Side-chain substitutions in a minibinder against an anti-sigma factor antagonist

The target was an anti-sigma factor antagonist from Actinomycetota.

Target sequence: MTRAGDLEVRVEPSAHGDATVVRVDGDLDMATSPELEEALEGADVRKRVVIDLSGCTFLDSSAVRALVATARAAESAGGEVVLVTRDPGILRVLEIASVEMMLPVHDSVELASVTPEP

Starting binder sequence: SREEAFRLFFLLFADFMAAGDYPLARQAVEHFARENGLDLTYDEMKRLAEESDLEQAIAFFKRRGFIPN

Predicted structure:
Amino acid sequence: MTRAGDLEVRVEPSAHGDATVVRVDGDLDMATSPELEEALEGADVRKRVVIDLSGCTFLDSSAVRALVATARAAESAGGEVVLVTRDPGILRVLEIASVEMMLPVHDSVELASVTPEP
Amino acid sequence: SREEAFRLFFLLFADFMAAGDYPLARQAVEHFARENGLDLTYDEMKRLAEESDLEQAIAFFKRRGFIPN
């Protein structure tokens, strides 16, 4: 039951490739973003981290900052962070924040897990 | 709409500034200004955000013709 925070964050290995999937279900706002931040602090950013936002329909600035911080840490560590979402509202937030170059977006976890980045 | 886009931009910018993430805040302003054809600099947006709440900033943009009424 995720009613109290309206957020559930799960960390699991990808079925496709050597990646970690951080799956988010619910809205990411100021009240719930700390849960995502904690999960991302524990993620091994030396590898590929797929942040699956498919169950998320709202993303505020606190969440954007957490995603960017993780992407910056991954760049420094030789890994990578990619996002999965098709939600127009989330895509608009990422565009306005101008972070799509830092946080590549894919339509599916499958594509995000195996897409090479030379 | 332009007003909705500006509201989201202002909230993101203010939060990035409050968190001290100045490079991200600068990137957001430069991108927003470019995408909307605005003559708006980071320093101007910083000053506007320091001196105004959201509704005052929207009024400023409407007076300059950046946001239609």

All structures and effects on binding described here came from computation, and none was measured in an experiment.

The first variant carried L8->F in the binder's first helix and was expected to be a weaker binder than the starting design. L8 had rested against the target's V93 and I96, whereas the variant could not be placed reliably on the target. Phenylalanine is also hydrophobic, so the difficulty may have been its larger, rigid ring. The starting design remained the parent sequence.

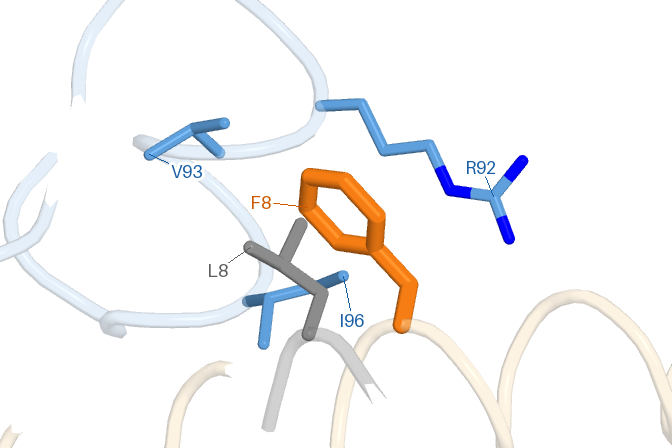
Binder substitution L8->F near target R92, V93 and I96, with the old side chain gray, the new one orange and target residues blue. Only one of the repeated predictions is pictured each time, with dashes for its possible hydrogen bonds; some don't hold up in repeat predictions, and the text doesn't count them.

Together, L12->F and A28->L were expected to enhance affinity. In the first helix, F12 kept the leucine's contacts with target S61, V64, I96 and A97 and also reached V93. In the second, L28 settled against target A97, which alanine had only grazed. Binder L8 lost contact with V93, and binder F16 with V64 and A97. The larger side chains probably filled this mostly nonpolar patch better, though neither could be credited separately. Both entered the parent sequence.

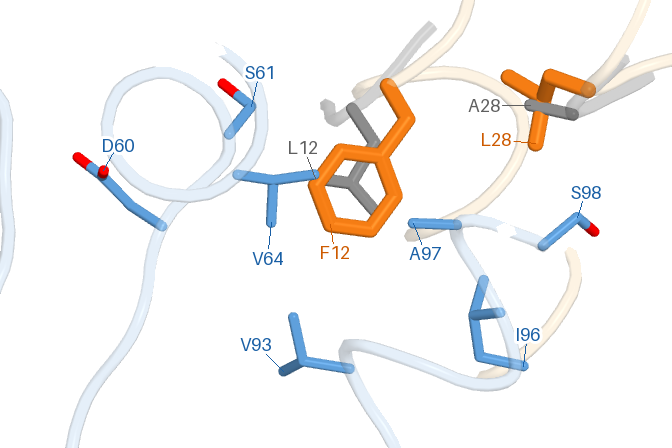
L12->F and A28->L with target S61, V64, V93, I96 and A97.

F32->M was expected to leave affinity about the same. F32, in the second helix, had only brushed target I96 and S98, and methionine made no lasting contact. Trading one hydrophobic side chain for another apparently mattered little at this margin of the interface, and F32 stayed.

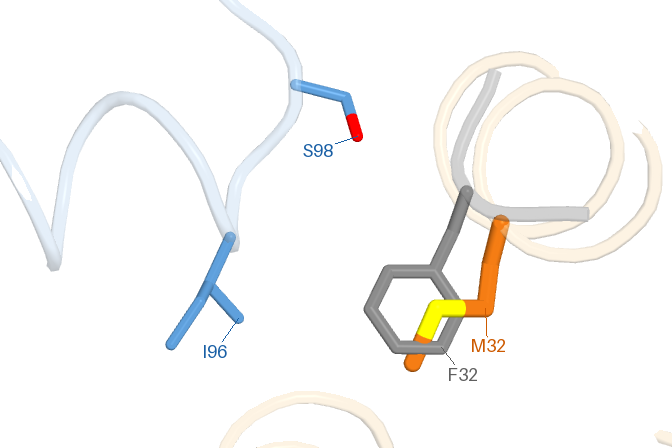
F32->M beside target I96 and S98.

The pair F16->L and P23->E was expected to reduce affinity sharply. Binder F16 had lain against target R65, while P23, in the second helix, had no regular partner on the target. The variant gave no dependable model of the complex. Losing the ring beside R65 was a plausible cause, but this pair alone could not establish that. Neither substitution was kept.

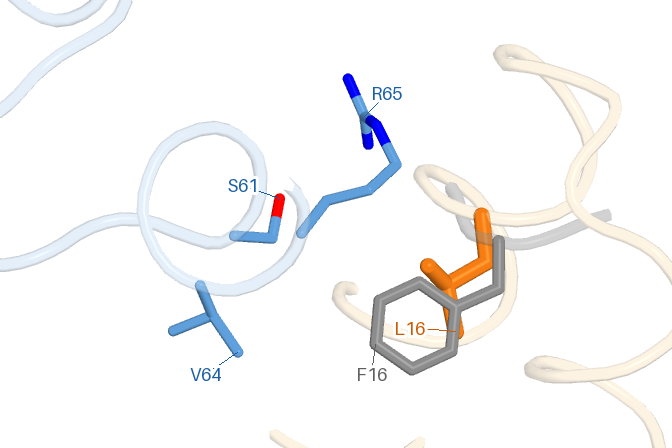
F16->L with target S61, V64 and R65.

A19->I, in the first helix, was expected to hurt binding and was dropped. The alanine's methyl group had sat against target R65, and with isoleucine the binding mode became uncertain. A bulky side chain branched close to the backbone may have crowded an arginine that also paired with binder D15.

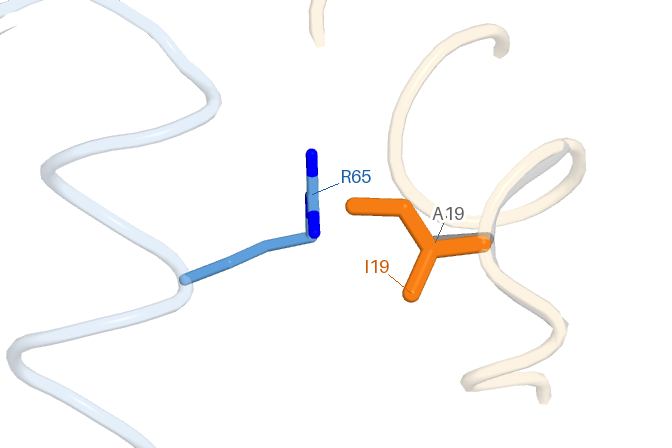
A19->I near target R65, with the variant overlaid on the earlier design's pose.

With L8->Y, the design was expected to be a weaker binder. The parent sequence's L8 touched target I96, but the tyrosine variant had no trustworthy placement. Both aromatic replacements had now fared worse, which suggested that ring size or shape mattered more than tyrosine's hydroxyl. Leucine was retained.

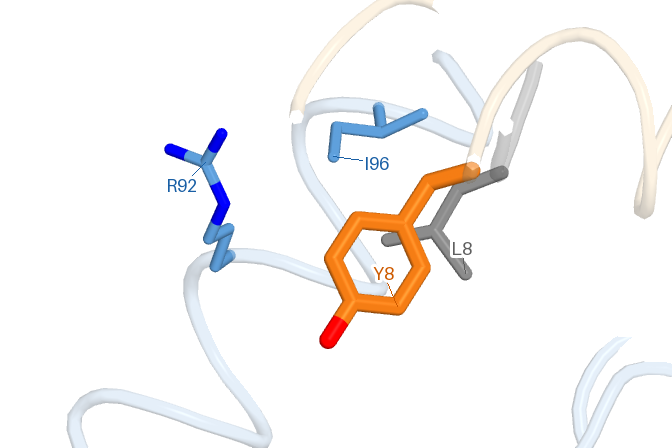
L8->Y near target R92 and I96.

On its own, F16->L was expected to reduce affinity greatly. It removed the ring that lay against target R65, and again no reliable complex emerged. This substitution was therefore enough for a large predicted loss without P23->E. An aromatic face can cover an arginine's aliphatic stem and interact with its positive charge, which leucine probably could not match. F16 stayed.

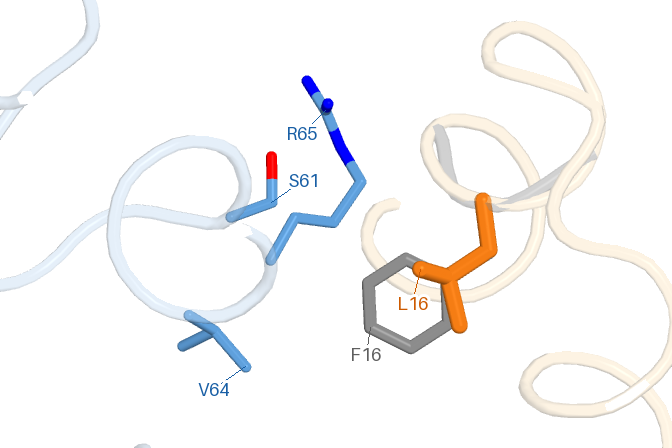
F16->L with target S61, V64 and R65, the variant superimposed on the earlier design's pose.

No appreciable change in affinity was expected from E4->I. Neither side chain at this position, early in the first helix, held a contact with the target. Added hydrophobicity offers little without a surface to bury it against, and the parent sequence was unchanged.

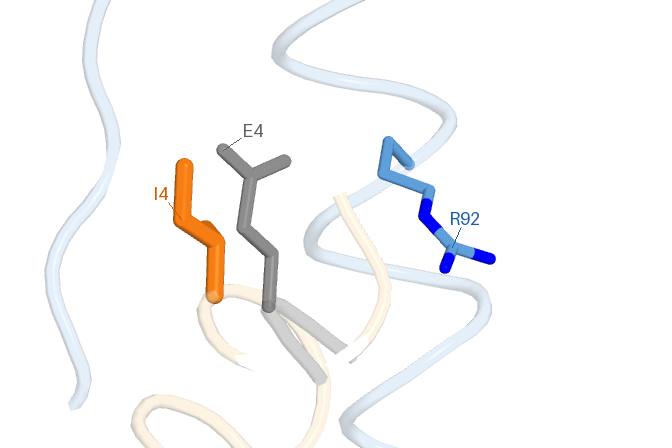
E4->I and target R92.

Q27->Y, in the second helix, was expected to hurt binding. Glutamine had formed a hydrogen bond to the backbone of target S98, and the tyrosine variant could not be positioned with confidence. Tyrosine can form hydrogen bonds too, but its hydroxyl sits at the far end of a rigid ring, probably a poor geometry for this site. The substitution was discarded.

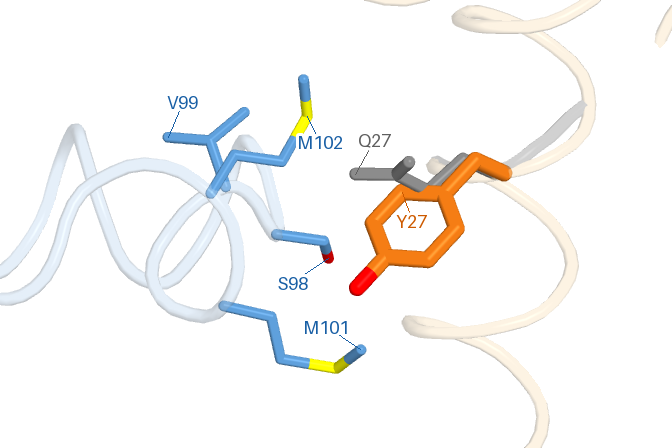
Q27->Y near target S98, V99, M101 and M102, with the variant overlaid on the earlier design's pose.

H31->G was expected to enhance affinity. Histidine, in the second helix, had leaned on target S98. Glycine hardly touched that residue, but neighboring binder F32 gained a contact with target I96. Glycine usually destabilizes a helix, yet here removing the side chain may have let the helix sit more comfortably against the target. G31 joined the parent sequence.

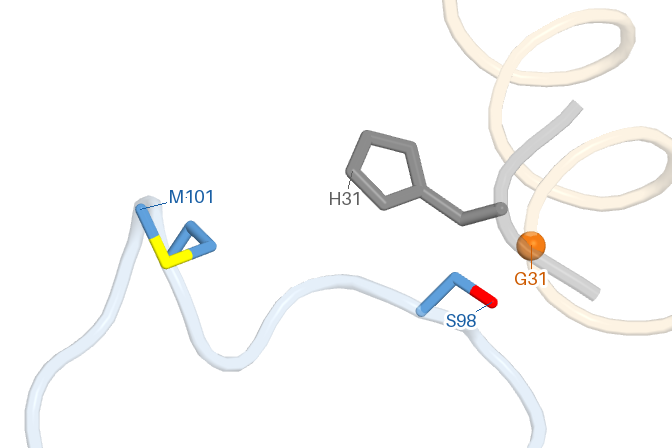
H31->G beside target S98 and M101.

Combining P23->E with L24->F was expected to give a much weaker binder. Binder P23 had skimmed target R72, and glutamate formed no stable contact despite its opposite charge. Next door, F24 kept the leucine's contact with target V68 and added R72. These contacts did not explain so large a loss, and the two effects could not be separated. Both substitutions were left behind.

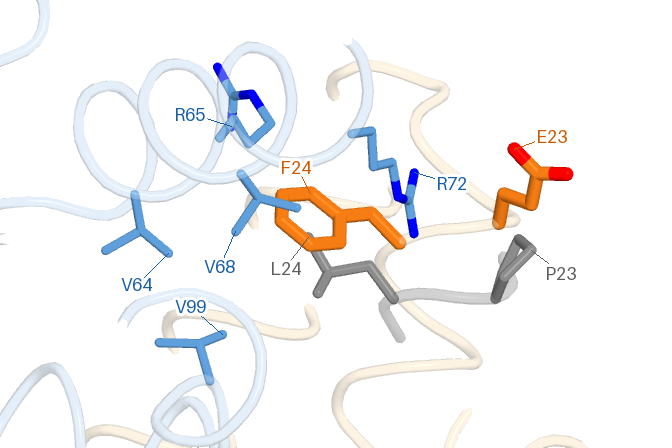
P23->E and L24->F with target R65, V68, R72 and V99.

G31->S and E35->P were together expected to reduce affinity. Serine, like glycine, only grazed target S98. Proline removed the like-charge pairing of binder E35 with target E95, and binder F12 picked up a contact with target I96, both seemingly favorable changes. Proline may have disturbed the second helix because it lacks a backbone amide hydrogen, or serine may have taken up needed room. Neither was carried forward.

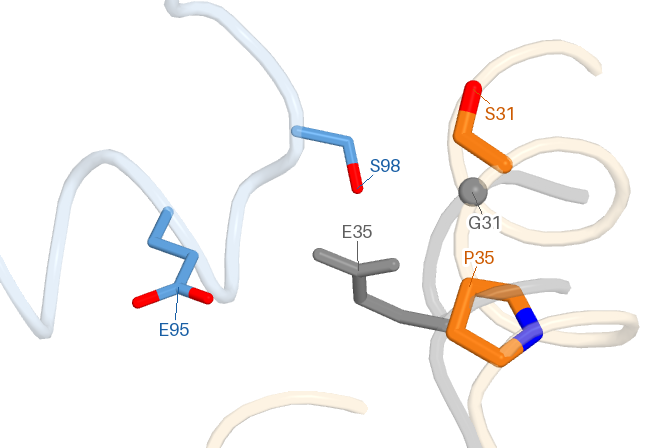
G31->S and E35->P near target E95 and S98.

A far weaker binder was expected from L24->T with Q27->T, and the pair was not adopted. In the parent sequence, L24 covered target V68 and Q27 bonded to the backbone of target S98. The variant yielded no convincing arrangement on the target. Threonine is short and branches near the backbone, so it may have fallen short at either site or both.

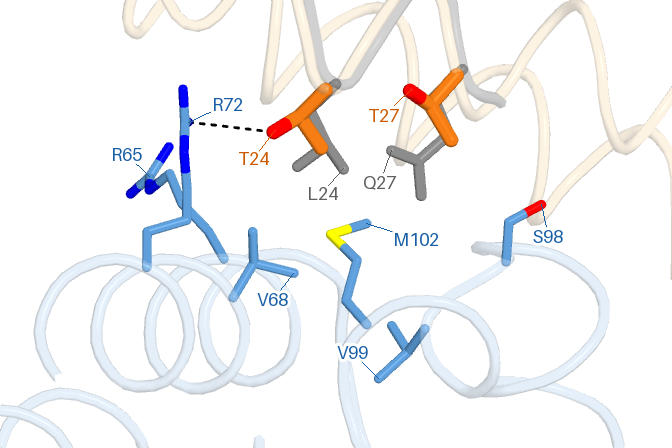
L24->T and Q27->T with target R65, V68, R72 and S98.

Q27->N was expected to help binding and became part of the parent sequence. Asparagine preserved the hydrogen bond to the backbone of target S98, so the contacts alone did not account for the gain. It carries the same amide as glutamine on a chain one methylene shorter, and may have made the bond with less loss of flexibility.

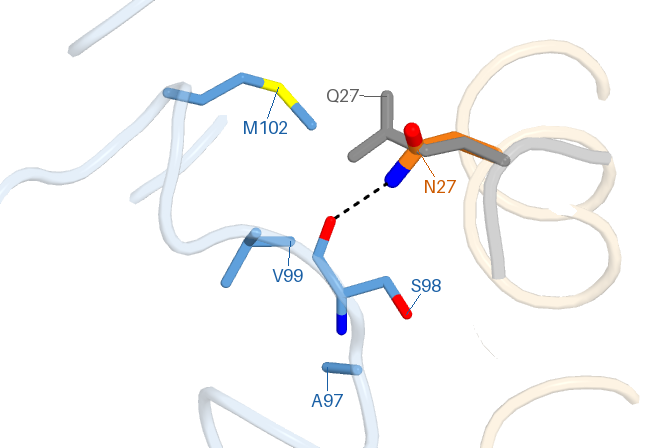
Q27->N near target A97, S98, V99 and M102.

L24->V was expected to hurt binding severely. Leucine at this stage touched both R65 and V68 of the target, and the valine variant had no well-defined binding mode. Valine is hydrophobic but shorter and less suited to a helix. Every variant that replaced L24 had fared much worse, hinting that leucine's particular shape mattered, although only this one isolated the position. L24 was kept.

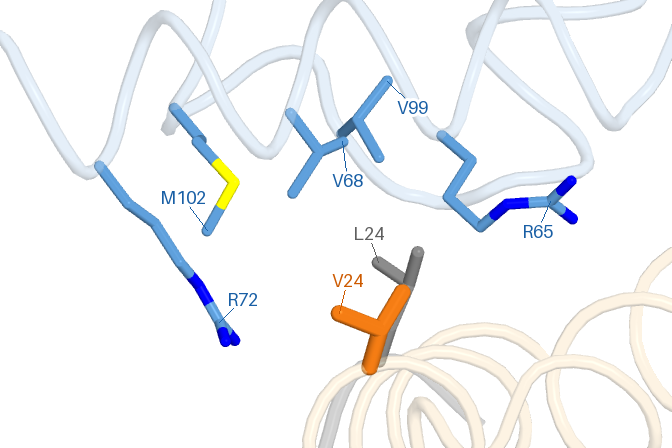
L24->V with target R65, V68, R72 and V99.

L28->M was expected to make a stronger binder. Methionine sat against target A97 as leucine had, and binder F12 gained a contact with target D60. The flexible, unbranched side chain may have adapted better to the surface and allowed a small adjustment of the neighboring packing. M28 was carried into the parent sequence.

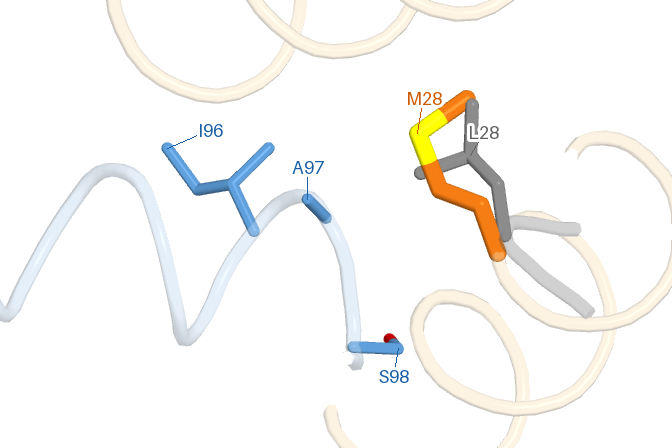
L28->M beside target I96, A97 and S98.

D21->N, in the loop between the first two helices, was expected to reduce affinity. Aspartate had formed a salt bridge with target R72, whereas asparagine held no lasting contact. Because the two are nearly the same size, the negative charge was probably what mattered. D21 remained.

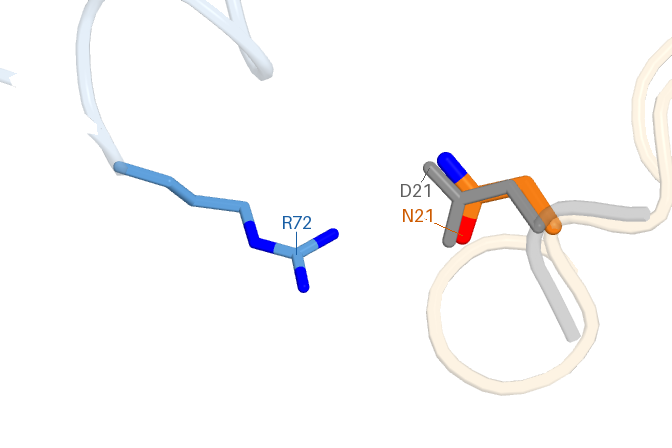
D21->N and target R72.

M28->S was expected to hurt binding and was not kept. Where methionine had rested on target A97, serine made only glancing contact with A97 and S98. Binder F12 lost its contact with target D60, and binder E35 came close to the like-charged target E100. A small polar side chain probably left this nonpolar site underfilled.

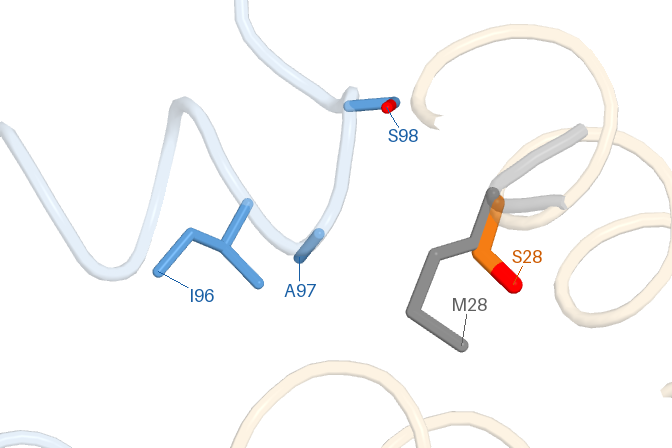
M28->S beside target I96, A97 and S98.

The best design overall differed from the start by L12->F, Q27->N, A28->M (by way of leucine) and H31->G. It had a confidently modelled interface and was expected to be a much stronger binder than the starting design.

Final binder sequence: SREEAFRLFFLFFADFMAAGDYPLARNMVEGFARENGLDLTYDEMKRLAEESDLEQAIAFFKRRGFIPN

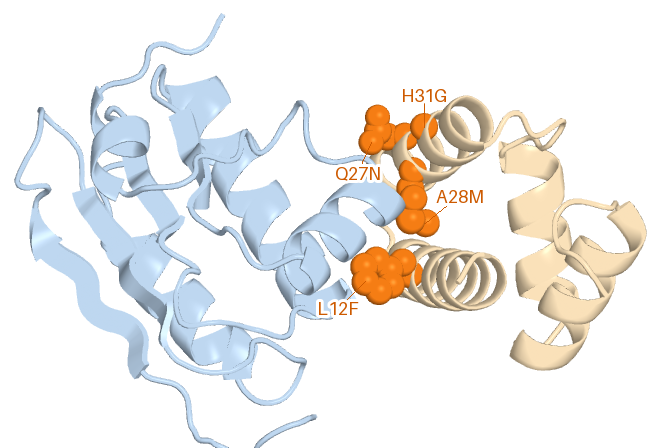
The whole final complex, with the target pale blue, the binder pale orange and the side chains that differ from the start as orange spheres.

The predictions favored hydrophobic cover for the target's V93, I96 and A97. Binder L8 and F32 met I96, a flexible M28 met A97, and F12 spanned D60, S61, V93 and A97, although F12 was never tested apart from A28->L. Around target R65, they favored an aromatic F16 and a small A19, with leucine at binder position 24 against target V68.

Among polar contacts, the predictions favored a negative charge at binder position 21 for target R72 and a short amide at 27 for the backbone of target S98, with glycine nearby at 31. Binder D15 formed a hydrogen bond with target S61 and a salt bridge with R65, but was never varied.

The substitutions to avoid, by these predictions, were aromatic rings at binder positions 8 and 27, leucine at 16, isoleucine at 19, a neutral amide at 21, valine at 24 and serine at 28. The changes tried at 4 and 32 made little difference. Binder E35 still lay near the like-charged target E95, and the only variant that replaced it, using proline alongside G31->S, was expected to bind more weakly.